Editing a nanobody against a Vibrio STAS domain-containing protein

Target, a STAS domain-containing protein from Vibrio: MNIKIEFAYLVDHVGVEEAETLLTWMESTPGSSVNLKHCKHVHSAVLQALMYEKPRVTVLPNDPELKQWLSAANIIGKGESSHV

Starting nanobody: EVQLLESGGGLVQAGDSLRLSCAASGRTDSIKAMGWFRQAPGKEREFVAAIILVDDSTYYADSVKGRFTISRDNAKNTVYLQMNSLKPEDTAIYYCAASSSSVIAPFNPAPFYNYWGQGTQVTVSS

The site centres on the target's strand from F7 to V11. Around it lie loop residues N2 to I5, D12 to V14, K37 and H38, and a helical surface bearing E18, L22 and W25. The nanobody reaches it mainly through CDR2 and CDR3, and is numbered sequentially rather than by an antibody scheme. Every structure and binding effect described here is computed, not measured. Each candidate is compared with the parent sequence, the best design up to that point.

The first candidate is I104P/F107Y/P111E, all in CDR3, and its predicted effect is strongly negative. Proline at 104 keeps a backbone hydrogen bond with the target's Y9 and adds contact with Y9 and V11, while Y107 still lies against the target's F7. E111 largely gives up the contact proline made with the target's T21, and the binder's Y59 loses touch with Y9. These losses may matter, but the edits cannot be separated, and none is kept.

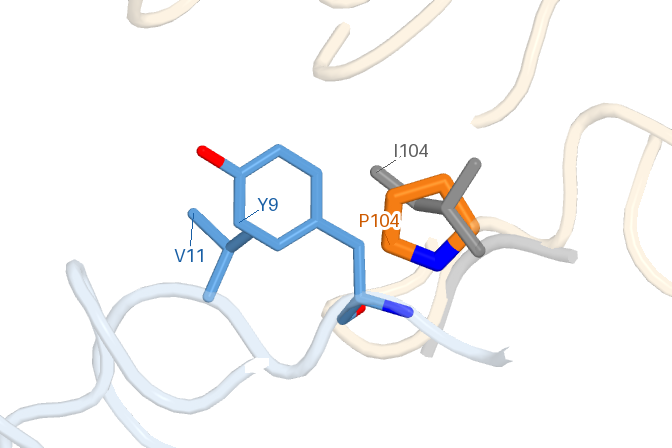
I104P beside the target's Y9 and V11, with the old side chain in gray, the new one in orange and target residues in blue. Throughout, dashed lines are the polar contacts of just the one model drawn; the text goes by what most predictions agree on, which may be fewer bonds.

With V54I/S102D/F112Y, predicted affinity is about unchanged. I54 in CDR2 still touches the target's H38, and Y112 in CDR3 still meets its T21 and W25. D102 preserves the backbone bonds but brings a negative charge near the target's D12 and E18. A new salt bridge from the binder's K32 to D12 may offset that repulsion. The parent sequence stays.

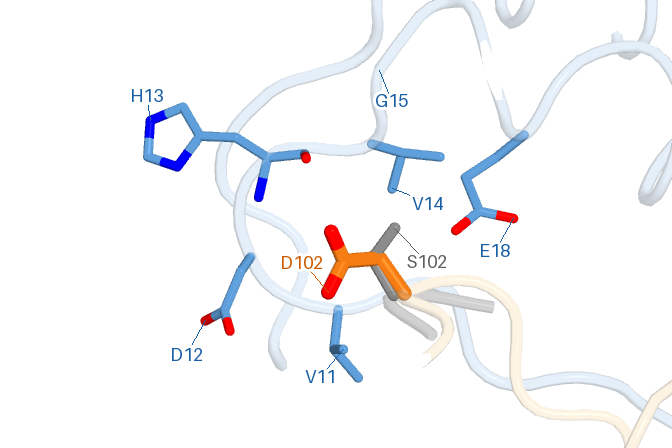
S102D with the target's V11 to G15 and E18.

Next comes D55N/I104V/P106S, which is expected to hurt badly. N55 in CDR2 keeps the hydrogen bond to the target's H38 and adds one to Y9, V104 keeps its backbone bond, and S106 bonds to the target's backbone at I5 and F7. However, the binder's Y59 and F107 lose their contacts with the target's Y9 and F7, respectively. The extra hydrogen bonds may be poor compensation for that aromatic packing.

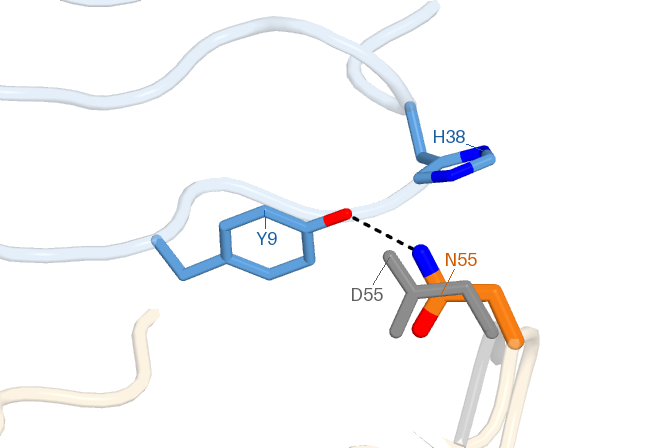
D55N with the target's Y9 and H38.

Predicted affinity is lower for D55G/S102G. Without a side chain, position 55 loses its hydrogen bond to the target's H38 and hardly reaches it. G102 retains the backbone bonds to the target's V11 and E18 but no longer contacts V14. Lost contact and the added flexibility of glycine are both plausible costs.

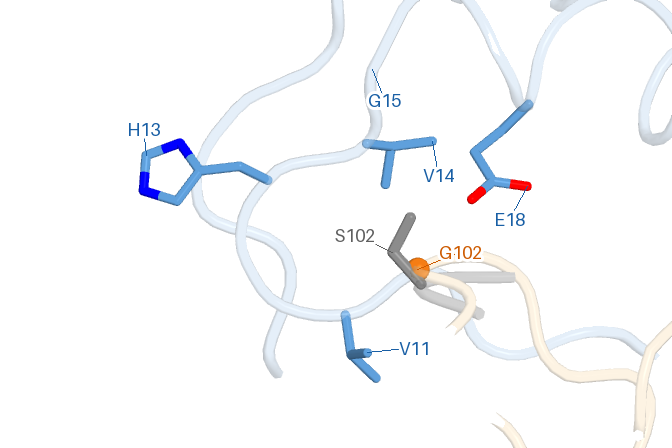
S102G with the target's V11, H13, V14, G15 and E18.

Y59W/P109E has a positive predicted effect. In CDR2, tryptophan keeps tyrosine's contact with the target's F7 but not with Y9, and CDR3 position 109 makes no lasting target contact before or after. Elsewhere, the binder's K32 settles against the target's V11 and D12, and S102 gains a hydrogen bond to the V11 backbone, although other contacts, including the bond from D55 to the target's H38, disappear. The edited residues' own contacts do not explain the gain. This candidate becomes the parent sequence.

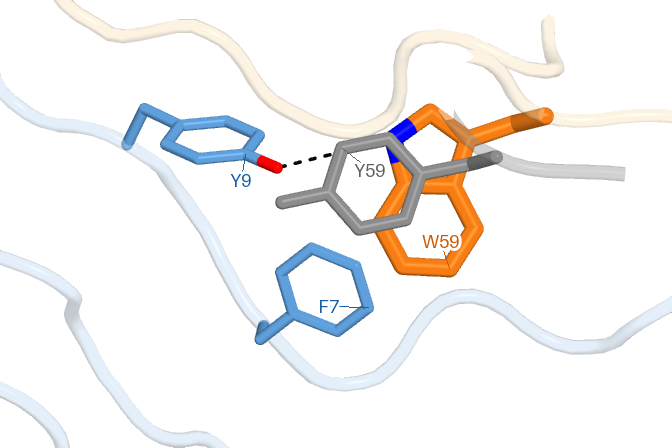
Y59W with the target's F7 and Y9.

For I104E/F107D, the predicted effect is negative. In the current parent sequence, I104 rests on the target's Y9 and V11, and F107 on its I5, F7 and Y9. E104 keeps only the backbone bond, while D107 bonds to the I5 backbone and leaves both aromatic rings. Carboxylates are probably a poor match for this largely nonpolar surface.

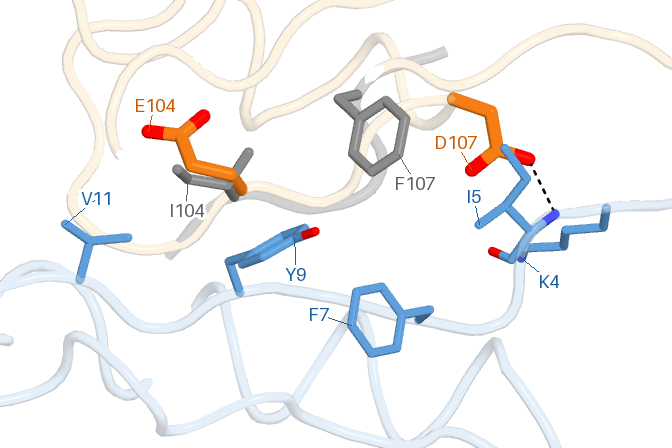
I104E and F107D with the target's K4, I5, F7, Y9 and V11.

The CDR2 candidate L53F/S57P/W59Y is expected to help. Position 53 has no persistent target contact with either side chain. P57 gives up serine's hydrogen bond to the target's Y9, but the restored Y59 makes one while still touching F7. The binder's D55 regains its bond to the target's H38 and forms a salt bridge with K37, and V54 reaches the target's V11. Proline may steady the loop in a useful shape, though no edit can be credited alone. All three enter the parent sequence.

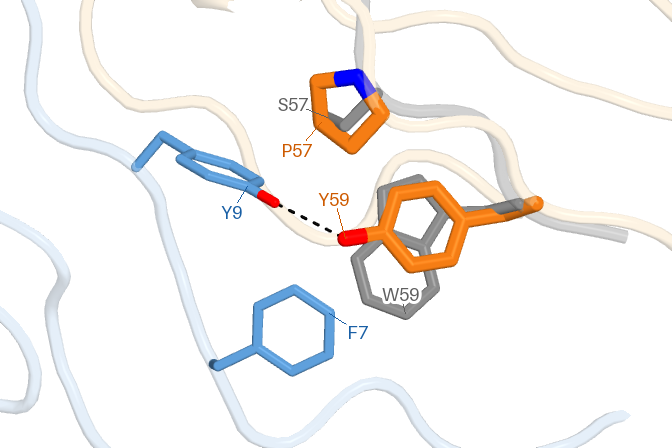
W59Y and S57P with the target's F7 and Y9.

On its own, V103I lowers predicted affinity. This CDR3 valine sits between strand and helix, against the target's L10, E18 and L22. Isoleucine keeps those contacts and adds V14 and a backbone hydrogen bond to E18, so lost contacts do not account for the result. The space may simply fit valine better.

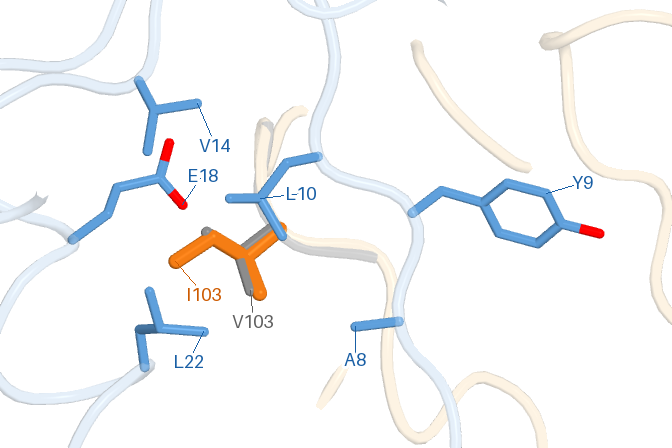
V103I with the target's A8, Y9, L10, V14, E18 and L22.

S102Q/A105M is expected to hurt. Glutamine keeps the main-chain bonds at 102 but loses those that serine's hydroxyl makes to the target's backbone at V11 and H13, perhaps because it is too long. M105 in CDR3 adds the target's T21 to alanine's contacts with A8 and W25, while the binder's K32 loses its close contact with the target's D12.

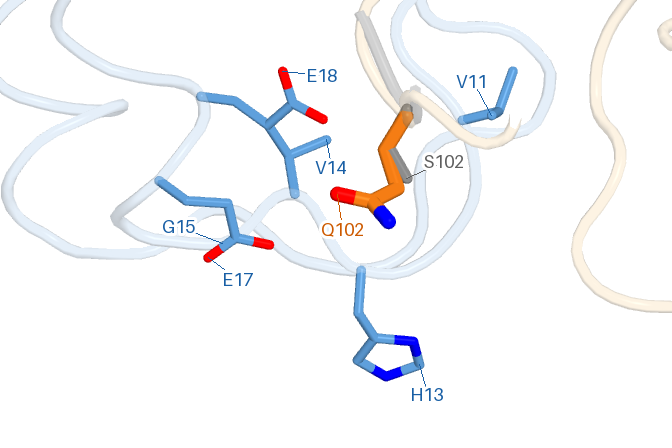
S102Q with the target's V11, H13, V14, G15, E17 and E18.

Predicted affinity is much lower with D55E/A105Y. The longer E55 holds the salt bridge to the target's K37 but loses H38. Y105 reaches the target's I5 and hydrogen-bonds to W25, yet the binder's V103 comes away from the target's L22. A bulky ring here may prise CDR3 off the helix, though either edit could be responsible.

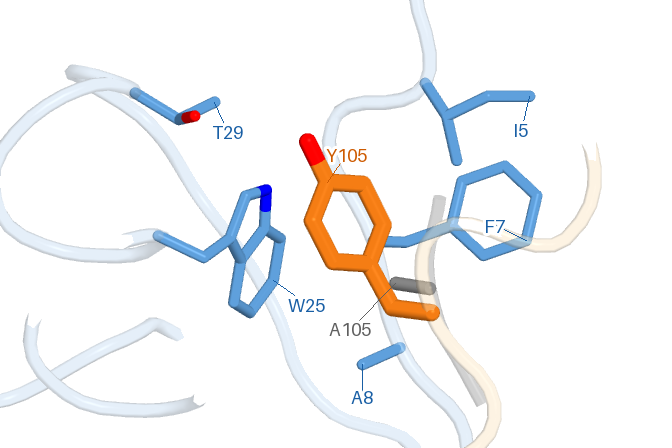
A105Y with the target's I5, F7, A8, W25 and T29.

Y59F/S102K/I104R has a large negative predicted effect. The complex cannot be modelled reliably, so the new contacts are unknown. The edits remove the hydroxyls that bond to the target's Y9 and to its backbone at V11 and H13, and put a long charged side chain where isoleucine covered Y9 and V11. Any of these could contribute.

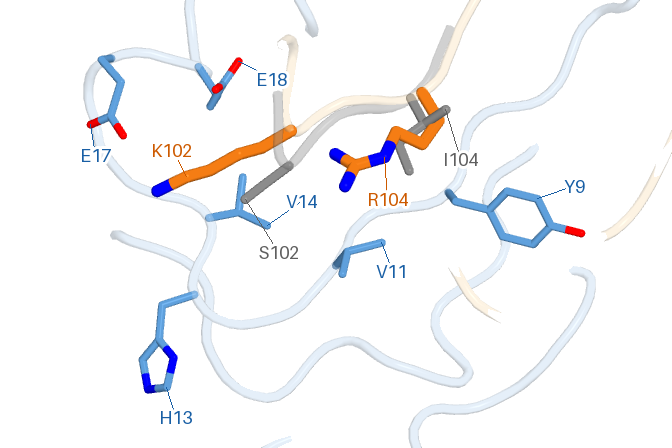
S102K and I104R with the target's Y9, V11, H13, V14, E17 and E18.

For V54I/P57A/N108S, predicted affinity is lower. I54 keeps the target's H38 but loses V11, and A57, like proline, only grazes Y9. S108 in CDR3 reproduces asparagine's bond to the target's I3 backbone and its contact with I5. The binder's D55 loses its salt bridge to K37 and its hydrogen bond to H38, which suggests that the cost lies in a shifted CDR2.

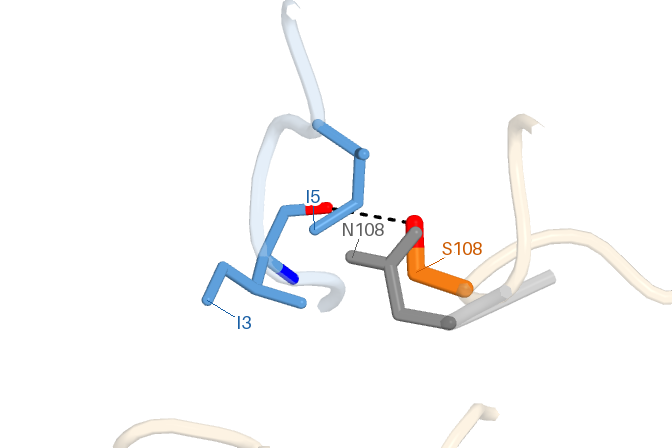
N108S with the target's I3 and I5.

The single edit N108Y is expected to hurt. Tyrosine still touches the target's I5, but the hydrogen bond to its I3 backbone is gone. That bond probably calls for a short polar side chain.

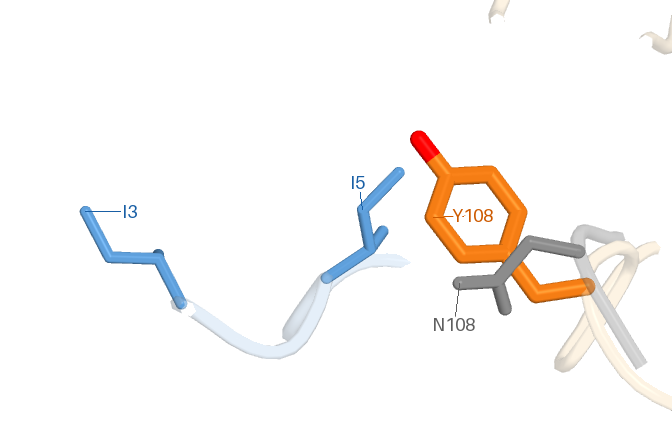
N108Y with the target's I3 and I5.

K32Y, in CDR1, has essentially no predicted effect. Tyrosine keeps lysine's contacts with the target's V11 and D12 and replaces the salt bridge to D12 with a hydrogen bond. The binder's S102 also loses its side-chain bonds to the target's backbone, so neither these nor the salt bridge appear indispensable. The parent sequence retains lysine.

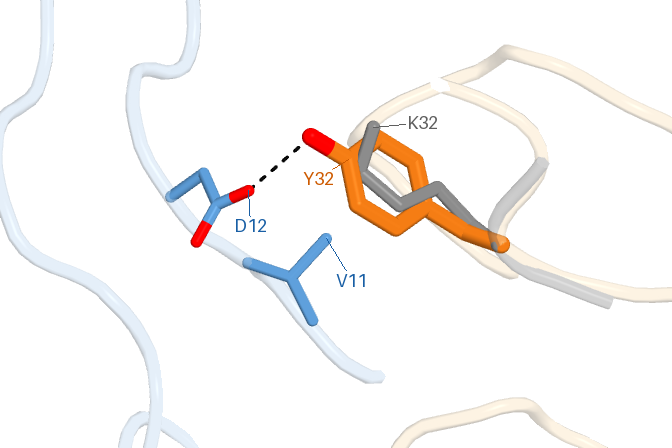
K32Y with the target's V11 and D12.

The predicted effect of S101W/S102D/F107Y, all in CDR3, is negative. W101 leans against the target's E18 where serine made a hydrogen bond. D102 again sits near the like charges of the target's D12 and E18, and it lacks serine's hydroxyl bonds. Y107 keeps the target's I5 but loses F7, and the binder's Y59 loses F7 too. Each edit has a plausible cost.

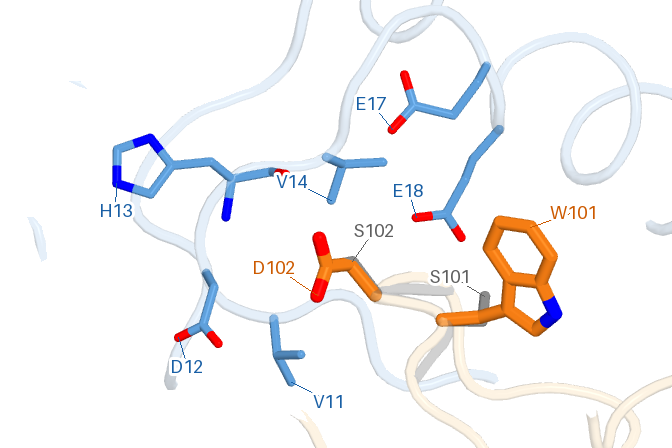
S102D and S101W with the target's V11 to V14, E17 and E18.

With P106N, predicted affinity is higher. Proline at this CDR3 position lay against the target's I5, whereas asparagine only brushes its K4, I5 and W25, and the binder's A105 loses contact with the target's A8. The contacts do not explain the improvement, though removing proline's backbone constraint may let the loop sit more comfortably. N106 joins the parent sequence.

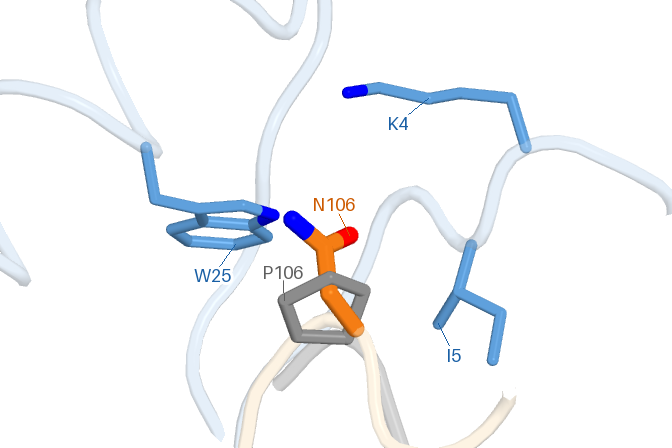
P106N with the target's K4, I5 and W25.

V54I/D55Y/F107Y is expected to hurt substantially. I54 loses valine's contact with the target's Y9. Y55 still hydrogen-bonds to the target's H38 but cannot form the salt bridge to K37, while Y107 keeps the contacts with the target's I5 and F7. The visible losses are in CDR2, although the tyrosine at 107 may also carry a cost.

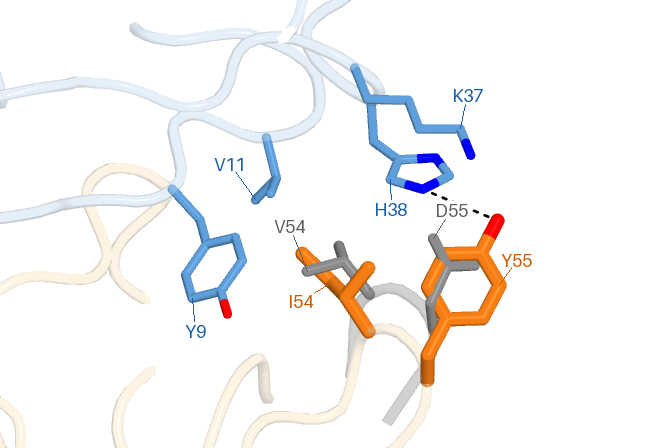
V54I and D55Y with the target's Y9, V11, K37 and H38.

The best design is the parent sequence that emerged from P106N. It differs from the start by L53F/S57P/P106N/P109E, has much higher predicted affinity, and its interface is modelled with confidence.

Final nanobody: EVQLLESGGGLVQAGDSLRLSCAASGRTDSIKAMGWFRQAPGKEREFVAAIIFVDDPTYYADSVKGRFTISRDNAKNTVYLQMNSLKPEDTAIYYCAASSSSVIANFNEAPFYNYWGQGTQVTVSS

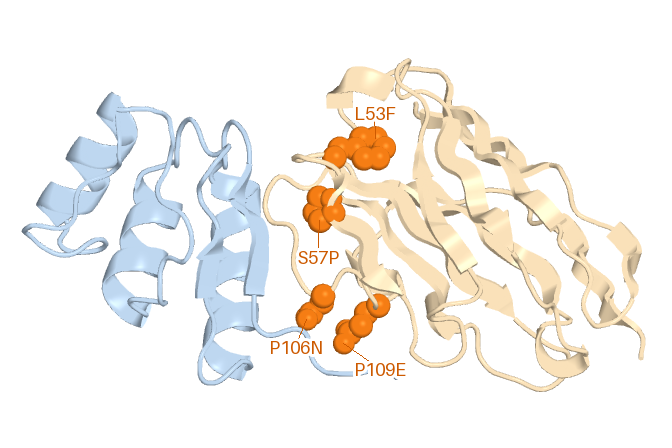
The whole final complex, with the target in pale blue, the binder in pale orange and side chains that differ from the start as orange spheres.

The predictions favor a binder that pairs its backbone with the target's strand, through position 102 at V11 and position 104 at Y9. Along this stretch they favor small polar S101 and S102 near the target's E18 and V14, valine at 103 against its L10 and L22, isoleucine at 104 over Y9 and V11, and alanine at 105 beside W25. The binder's F107 and Y59 supply rings for the target's F7, with I52 and V54 adding nonpolar contact at Y9. At the edges, the favored residues are aspartate at 55 for the target's K37 and H38, lysine or tyrosine at 32 for D12, and a short hydrogen-bonding side chain at 108 for the I3 backbone. The retained F53, P57, N106 and E109 make little direct contact, so any benefit from them probably comes through loop shape.

The clearest edits to avoid are isoleucine at 103 and tyrosine at 108, each of which lowers predicted affinity alone. Replacing the binder's D55, I104 or F107, or enlarging A105, also fares poorly in the predictions, but that evidence comes only from combined edits.